# Reading an antibody interface on a YwbE family protein

The surface covered by this binder, an antibody Fv, is a patch of strands and loops on a YwbE family protein. It mixes lysine and arginine with small polar residues and the nonpolar side chains of leucine, methionine and valine.

Target sequence: MERNMKMTAVPERNEIEIGMTVWVVQKQDQRSGNLTEGVVKKILTKASFHPHGIKVMLESGVVGRVKEIKR

Starting Fv: VH: QVQLQQSGPRLVRPSQTLSLTCAISGDSVTNTWVFWSWIRQSPSRGLEWLGRTYYNPSGKNDYAVSVKSRITVNPDTSRNQFTLQLNSVTPEDTALYYCARLNIGDVDSPGFYLDYWGQGTLVTVSS VL: QSALTQPASVSGSPGQSITISCTGTSSDIDDDDFINWYQQHPDKAPKVLLYEDSKRASGVSSRFSGSKSGNTASLTISGLQAEDQADYHCSSEIFGGYSVFGGGTKLTVL

None of these binders has been made or tested, so structures and outcomes alike are computed. Binder residues carry the label VH or VL, and numbering runs sequentially along each chain, not by an antibody scheme. Each trial edits the current lead, initially the starting Fv, and edits are carried forward only if they improve on it.

## Trial 1: VL p.Asp31Tyr and p.Asp33Ala

Problem: These CDR-L1 aspartates have no assignable partners, because the starting Fv cannot be placed reliably on the target. How would tyrosine and alanine change engagement?

Solution: They weaken predicted engagement. Placement stays uncertain, though removing negative charge may be unhelpful against a lysine-rich target.

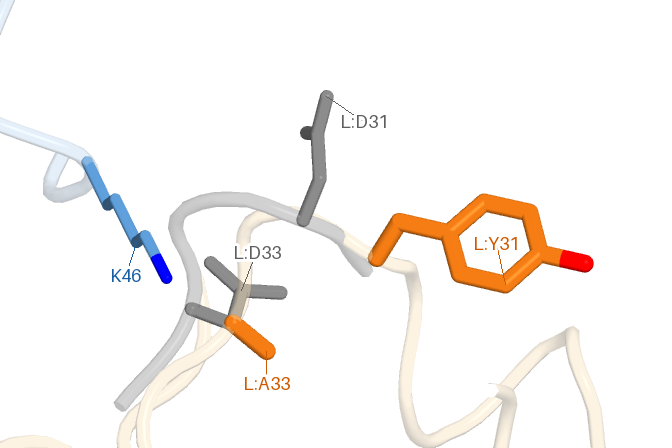
VL p.Asp31Tyr and p.Asp33Ala near target Lys46, with the old binder laid onto the new pose, old side chains gray, new ones orange and target residues blue. The close-ups each come from a single predicted structure, whose polar contacts are dashed; the description keeps to bonds found in a majority of the models.

## Trial 2: VL p.Asp30Thr and p.Asp32Ser

Problem: The neighbouring aspartates, also without known partners, become small neutral residues. Does this variant hold the target more tightly?

Solution: Seemingly not; its predicted grip loosens. No dependable contacts explain why, but the loop has again lost acidity.

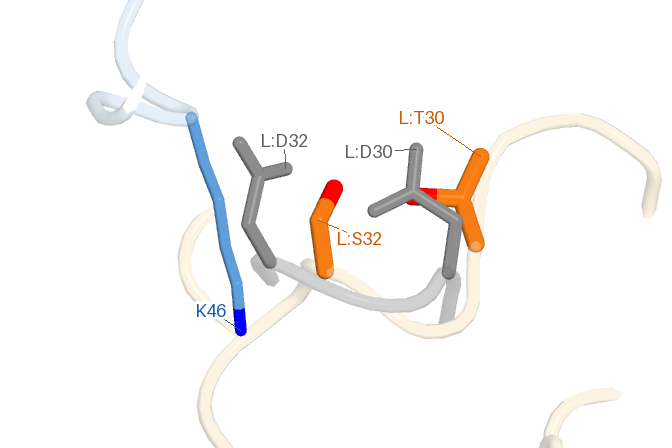
VL p.Asp30Thr and p.Asp32Ser near target Lys46, with the old binder overlaid on the new pose.

## Trial 3: VH p.Trp33Tyr and VL p.Asp32Lys

Problem: Suppose the current lead, its contacts still unknown, acquires a smaller ring in CDR-H1 and a reversed charge in CDR-L1. Which way would binding move?

Solution: Downward, by prediction. Lysine might repel the basic surface, but there is no trustworthy pose to check this against.

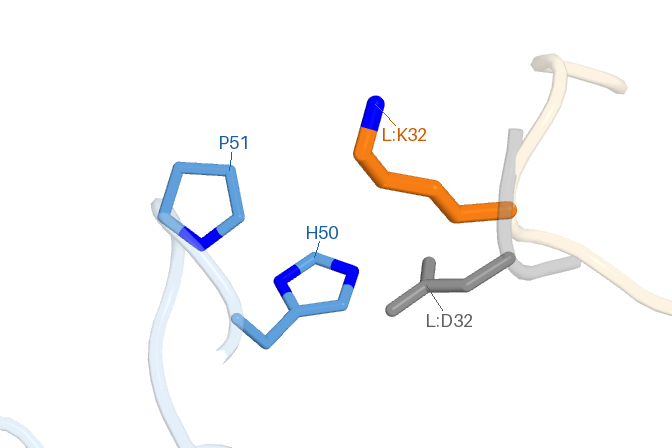
VL p.Asp32Lys near target His50 and Pro51, with the old binder overlaid on the new pose.

## Trial 4: VH p.Asn56Ser and p.Pro110Phe

Problem: Neither VH Asn56 in CDR-H2 nor VH Pro110 in CDR-H3 has established contacts. Would serine and phenylalanine tighten or loosen the grip?

Solution: They are predicted to tighten it greatly, and this variant becomes the current lead. The Fv now settles into a definite pose. VH Ser56 hydrogen-bonds to the backbone of target Glu59, while VH Phe110 lies against target Leu44, Thr45 and Lys46. A compact polar group and a broad ring plausibly suit these separate loops, but neither edit can take the credit alone.

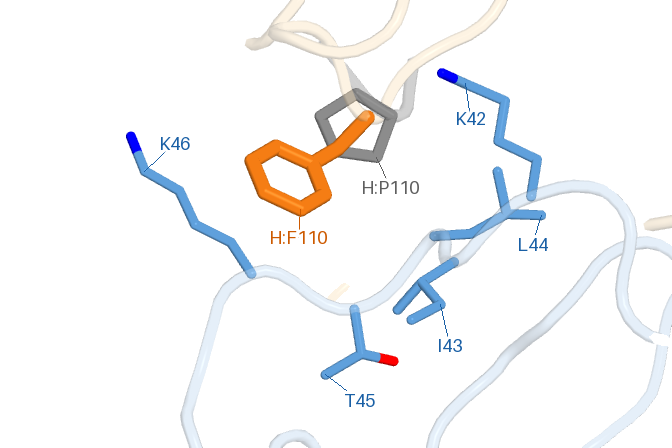
VH p.Pro110Phe beside target Lys42 through Lys46.

## Trial 5: VH p.Phe110Asp and VL p.Phe95Ala

Problem: VH Phe110 covers target Leu44 through Lys46, and VL Phe95 in CDR-L3 rests on target Lys27 and Val63. How would replacing both rings change engagement?

Solution: Predicted engagement weakens sharply, and the pose becomes uncertain. Lost nonpolar packing probably outweighs any attraction between the new aspartate and nearby target lysines.

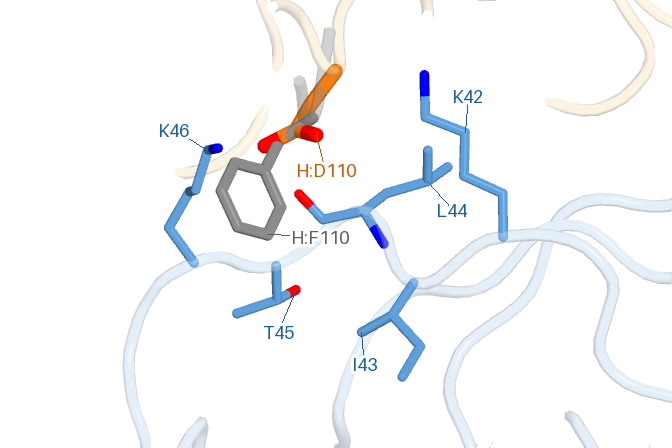
VH p.Phe110Asp beside target Lys42 through Lys46.

## Trial 6: VH p.Ser56Pro and VL p.Asp32Glu

Problem: VH Ser56 bonds to the backbone of target Glu59. VL Asp32 hydrogen-bonds to target Thr45, touches His50 and forms a salt bridge with Arg65. Does a variant with proline and glutamate hold on more tightly?

Solution: Seemingly not; its modelled grip is far looser, with no reliable placement. Proline removes a hydroxyl and constrains the backbone, while glutamate keeps the charge but extends its reach. Either could spoil a close fit.

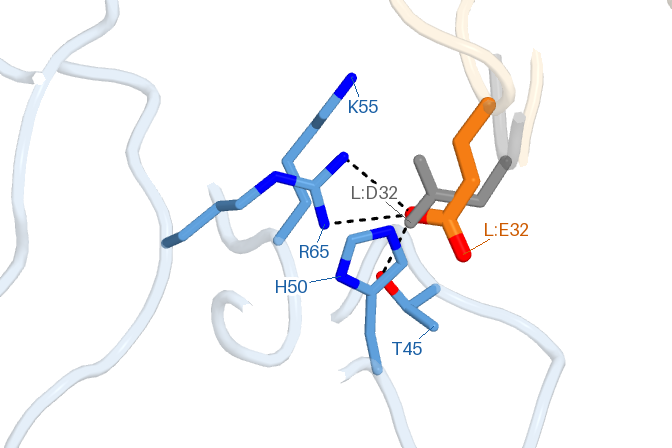
VL p.Asp32Glu among target Thr45, His50, Lys55 and Arg65.

## Trial 7: VH p.Tyr54Phe and p.Phe110Met

Problem: VH Tyr54 in CDR-H2 hydrogen-bonds to target Lys41 and lies over Met57, Ser60 and Gly61. VH Phe110 covers target Leu44 through Lys46. With phenylalanine and methionine in their places, where would binding move?

Solution: Downward, the prediction says. VH Phe54 keeps the packing but cannot hydrogen-bond to target Lys41, and VH Thr32 also loses a bond to that lysine. VH Met110 reaches target Leu44 and Lys46 but not Thr45. The missing hydroxyl is a plausible cause, though methionine may contribute.

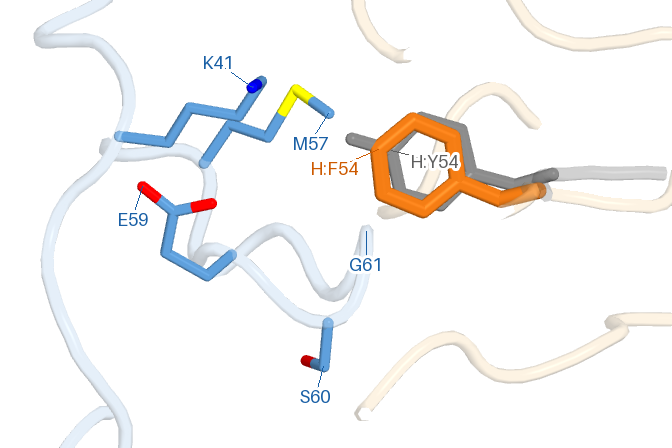
VH p.Tyr54Phe with target Lys41, Met57, Ser60 and Gly61.

## Trial 8: VL p.Asp32Asn and p.Phe95Tyr

Problem: VL Asp32 pairs with target Arg65, and VL Phe95 meets target Lys27 and Val63. Would neutralizing the first and adding a hydroxyl to the second tighten or loosen the grip?

Solution: They loosen the computed grip severely, leaving no clear pose. Asparagine cannot form a salt bridge, and the added hydroxyl may be hard to accommodate. Similar shape does not guarantee similar behaviour.

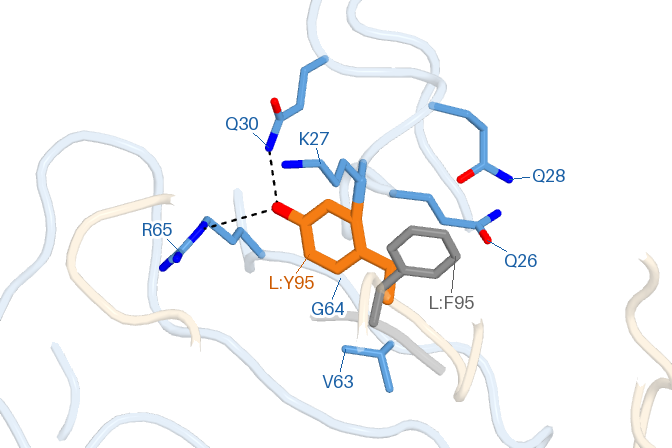
VL p.Phe95Tyr with target Lys27, Val63, Gly64 and Arg65.

## Trial 9: VH p.Thr32Leu and p.Tyr54Thr

Problem: VH Thr32 in CDR-H1 bonds to target Lys41 through both backbone and side chain. VH Tyr54 bonds to the same lysine and covers target Met57. How would leucine and threonine change engagement?

Solution: Modelled engagement becomes much weaker. VH Leu32 keeps only the backbone bond, VH Thr54 makes no lasting contact, and VH Phe35 leaves target Gly61. Losing both polar partners and ring packing likely accounts for the fall.

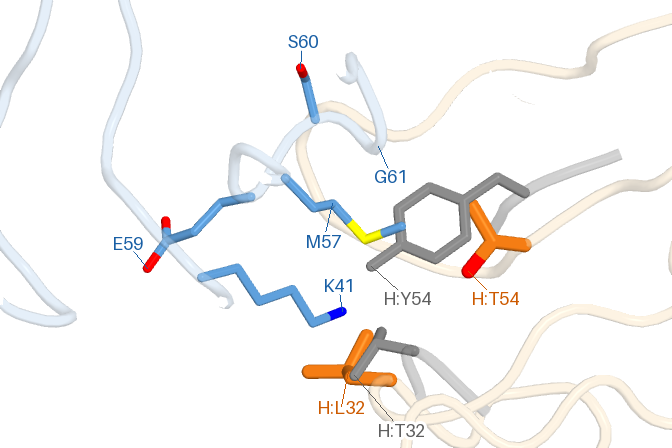
VH p.Thr32Leu and p.Tyr54Thr with target Lys41, Met57, Ser60 and Gly61.

## Trial 10: VH p.Phe110Pro and VL p.Gly97Ser

Problem: VH Phe110, on target Leu44 through Lys46, returns to proline. VL Gly97 in CDR-L3, which has no regular partner, becomes serine. Does this variant hold on more tightly?

Solution: Seemingly not; its predicted grip stays similar, and the current lead stands. VH Pro110 still meets target Leu44 and Lys46, and VL Ser97 grazes target Gln28. Among other shifts, VL Glu52 gains a salt bridge to target Lys46, while VH Ser56 loses its bond to target Glu59. Neither that bond nor the ring appears indispensable, although new contacts may be compensating.

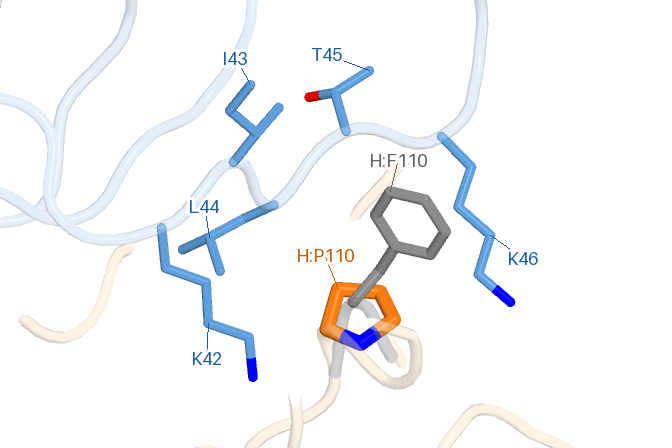
VH p.Phe110Pro beside target Lys42 through Lys46.

## Trial 11: VL p.Asp28Tyr and p.Asp32Tyr

Problem: In CDR-L1, the backbone of VL Asp28 bonds to target Lys27, and VL Asp32 engages target Thr45, His50 and Arg65. If both become tyrosine, which way would binding move?

Solution: Steeply downward, by prediction, and the Fv can no longer be placed with confidence. Bulky neutral rings probably fit poorly where short acids face a basic patch.

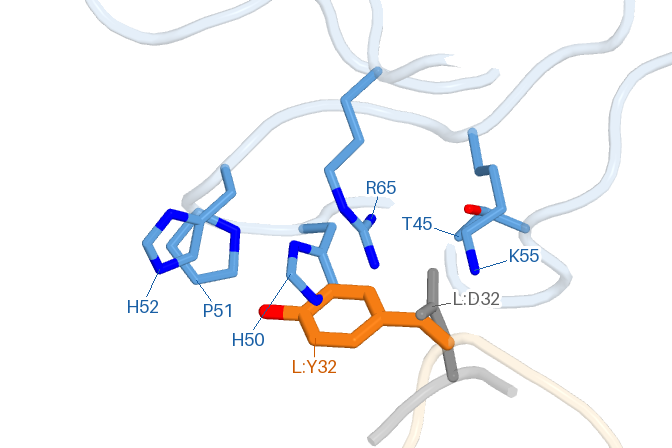
VL p.Asp32Tyr near target Thr45, His50, Lys55 and Arg65, with the variant laid onto the earlier design's pose.

## Trial 12: VH p.Phe110Glu and VL p.Asp32Glu

Problem: VH Phe110 lies along target Leu44 through Lys46, and VL Asp32 sits by target Thr45, His50 and Arg65. Would glutamate at both sites tighten or loosen the grip?

Solution: It loosens the expected grip greatly, and no dependable pose emerges. Extra negative charge is apparently not enough; where an acid sits and how far it reaches probably matter too.

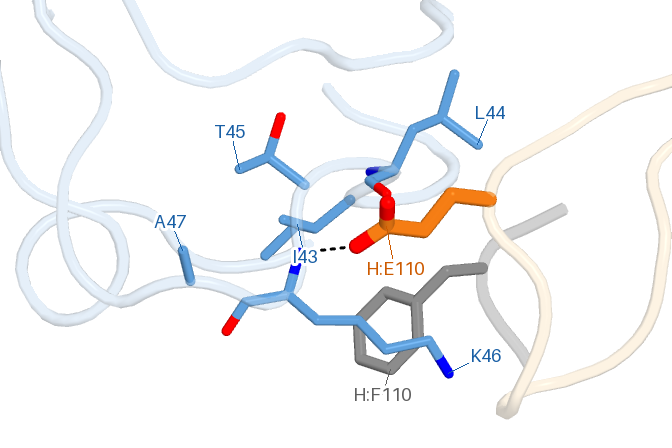
VH p.Phe110Glu beside target Ile43 through Ala47.

## Trial 13: VH p.Asp106Tyr and VL p.Phe34Val

Problem: VH Asp106 in CDR-H3 bonds through its backbone to target Lys42, and VL Phe34 in CDR-L1 brushes target Leu44. How would tyrosine and valine change engagement?

Solution: They leave predicted engagement about unchanged and are not kept. VH Tyr106 retains the backbone bond, while VL Val34 has no stable contact. The tolerance probably arises because neither original side chain contributes much.

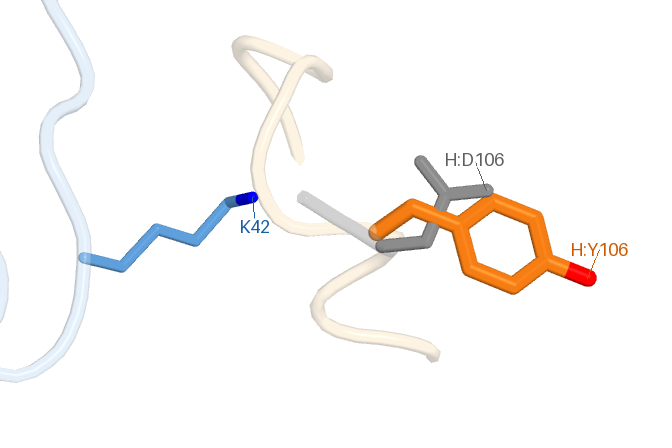
VH p.Asp106Tyr beside target Lys42.

## Trial 14: VH p.Lys60Tyr and VL p.Glu93Gly

Problem: VH Lys60 in CDR-H2 just reaches target Ser60, and VL Glu93 in CDR-L3 has no consistent partner. Does a variant with tyrosine and glycine hold on more tightly?

Solution: Seemingly yes; predicted binding improves, and this becomes the current lead. VH Tyr60 rests on target Gly61 and Val62. VL Gly93 makes no steady contact, but nearby VL Phe95 now also reaches target Lys55 and Arg65. VH Ser56 trades its hydrogen bond for contact with target Ser60, which VH Ser58 leaves. The new ring may add useful packing, and glycine may let CDR-L3 adjust; their shares cannot be separated.

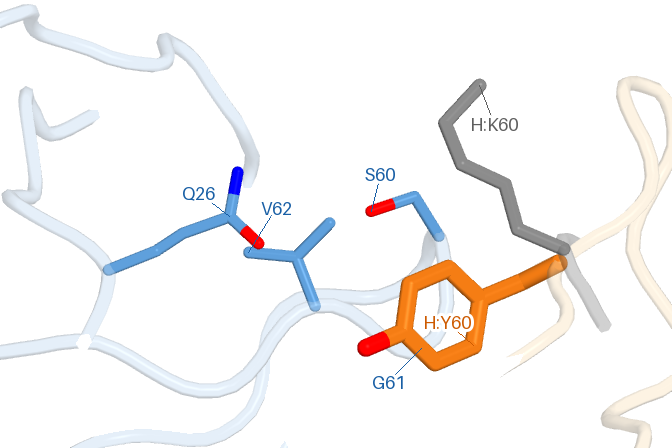
VH p.Lys60Tyr with target Gln26, Ser60, Gly61 and Val62.

## Trial 15: VH p.Tyr60His and VL p.Ile94Phe

Problem: VH Tyr60 covers target Gly61 and Val62, while VL Ile94 in CDR-L3 has no persistent contact. If the current lead acquires histidine and phenylalanine here, where would binding move?

Solution: Downward, as modelled. VH His60 touches target Val62 but not Gly61, and VL Phe94 finds no partner. Hydrogen bonds appear elsewhere, while VL Asp32 slips off target His50. The smaller, more polar ring may cover the strand less well.

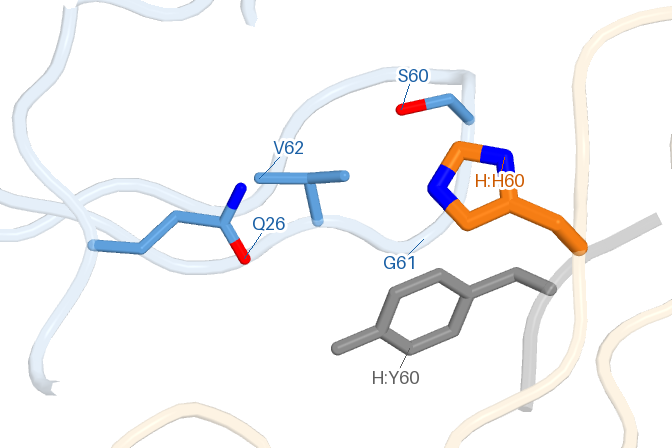
VH p.Tyr60His with target Gln26, Ser60, Gly61 and Val62.

## Trial 16: VH p.Thr32Tyr and p.Tyr60Ala

Problem: VH Thr32 bonds to target Lys41, and VH Tyr60 lies on target Gly61 and Val62. Would enlarging the first and trimming the second tighten or loosen the grip?

Solution: The predicted grip loosens a great deal. VH Tyr32 keeps only the backbone bond, presumably because its hydroxyl sits too far out, and VH Ala60 merely skims target Ser60. Contacts gained elsewhere apparently do not make up the loss.

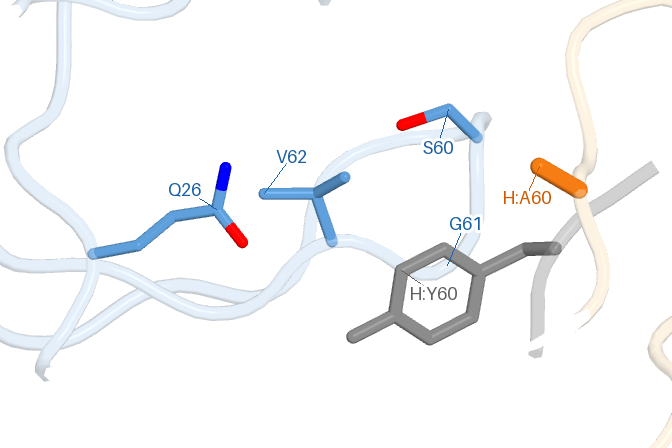
VH p.Tyr60Ala with target Gln26, Ser60, Gly61 and Val62.

## Trial 17: VH p.Thr32Ile and p.Tyr60Asn

Problem: VH Thr32, bonded to target Lys41, becomes the similarly branched isoleucine. VH Tyr60, on target Gly61 and Val62, becomes asparagine. How would engagement change?

Solution: Computed engagement weakens sharply. VH Ile32 retains just the backbone bond, and VH Asn60 makes a backbone-to-backbone bond with target Ser60 in place of the ring packing. The lost hydroxyl and the lost ring are both plausible causes.

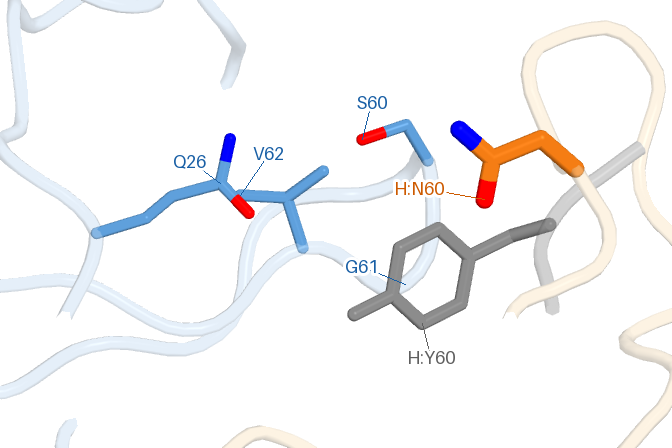
VH p.Tyr60Asn with target Gln26, Ser60, Gly61 and Val62.

## What this target wants from a binder

The best design overall is the trial 14 variant, carrying VH p.Asn56Ser, p.Lys60Tyr and p.Pro110Phe with VL p.Glu93Gly. Its predicted binding is far better than that of the starting Fv, and its interface is modelled with moderate confidence.

Final Fv: VH: QVQLQQSGPRLVRPSQTLSLTCAISGDSVTNTWVFWSWIRQSPSRGLEWLGRTYYSPSGYNDYAVSVKSRITVNPDTSRNQFTLQLNSVTPEDTALYYCARLNIGDVDSFGFYLDYWGQGTLVTVSS VL: QSALTQPASVSGSPGQSITISCTGTSSDIDDDDFINWYQQHPDKAPKVLLYEDSKRASGVSSRFSGSKSGNTASLTISGLQAEDQADYHCSSGIFGGYSVFGGGTKLTVL

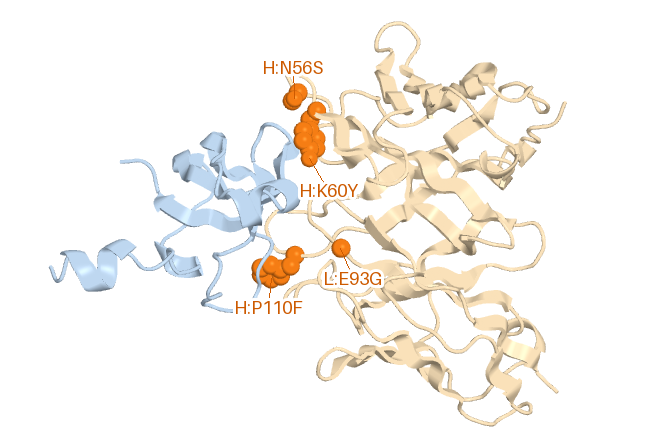
The whole final complex, with the target pale blue, the binder pale orange and side chains that differ from the start as orange spheres.

Because edits come in pairs, preferences at single positions are inferences. The predictions favor an acidic CDR-L1, where VL Asp30, Asp32 and Asp33 pair with the patch formed by target Lys55 and Arg65, and VL Asp31 bonds to target His50. Every variant that replaces VL Asp32 fares worse, even with glutamate.

They also favor well-placed hydroxyls at VH Thr32 and Tyr54 for target Lys41, and aromatic rings at VH Tyr54, VH Tyr60 and VL Phe95 over the target surface from Met57 to Arg65. Serine suits VH position 56, though its contacts do not clearly explain why. VH position 110 seems to want a nonpolar residue against target Leu44, with phenylalanine or proline serving. CDR-H3 holds target Lys42 largely through its backbone, which leaves some freedom at VH position 106.

The predictions argue against removing or lengthening the CDR-L1 acids, placing an acid at VH position 110, stripping the hydroxyls around target Lys41, and shrinking the rings that cover the target's strands.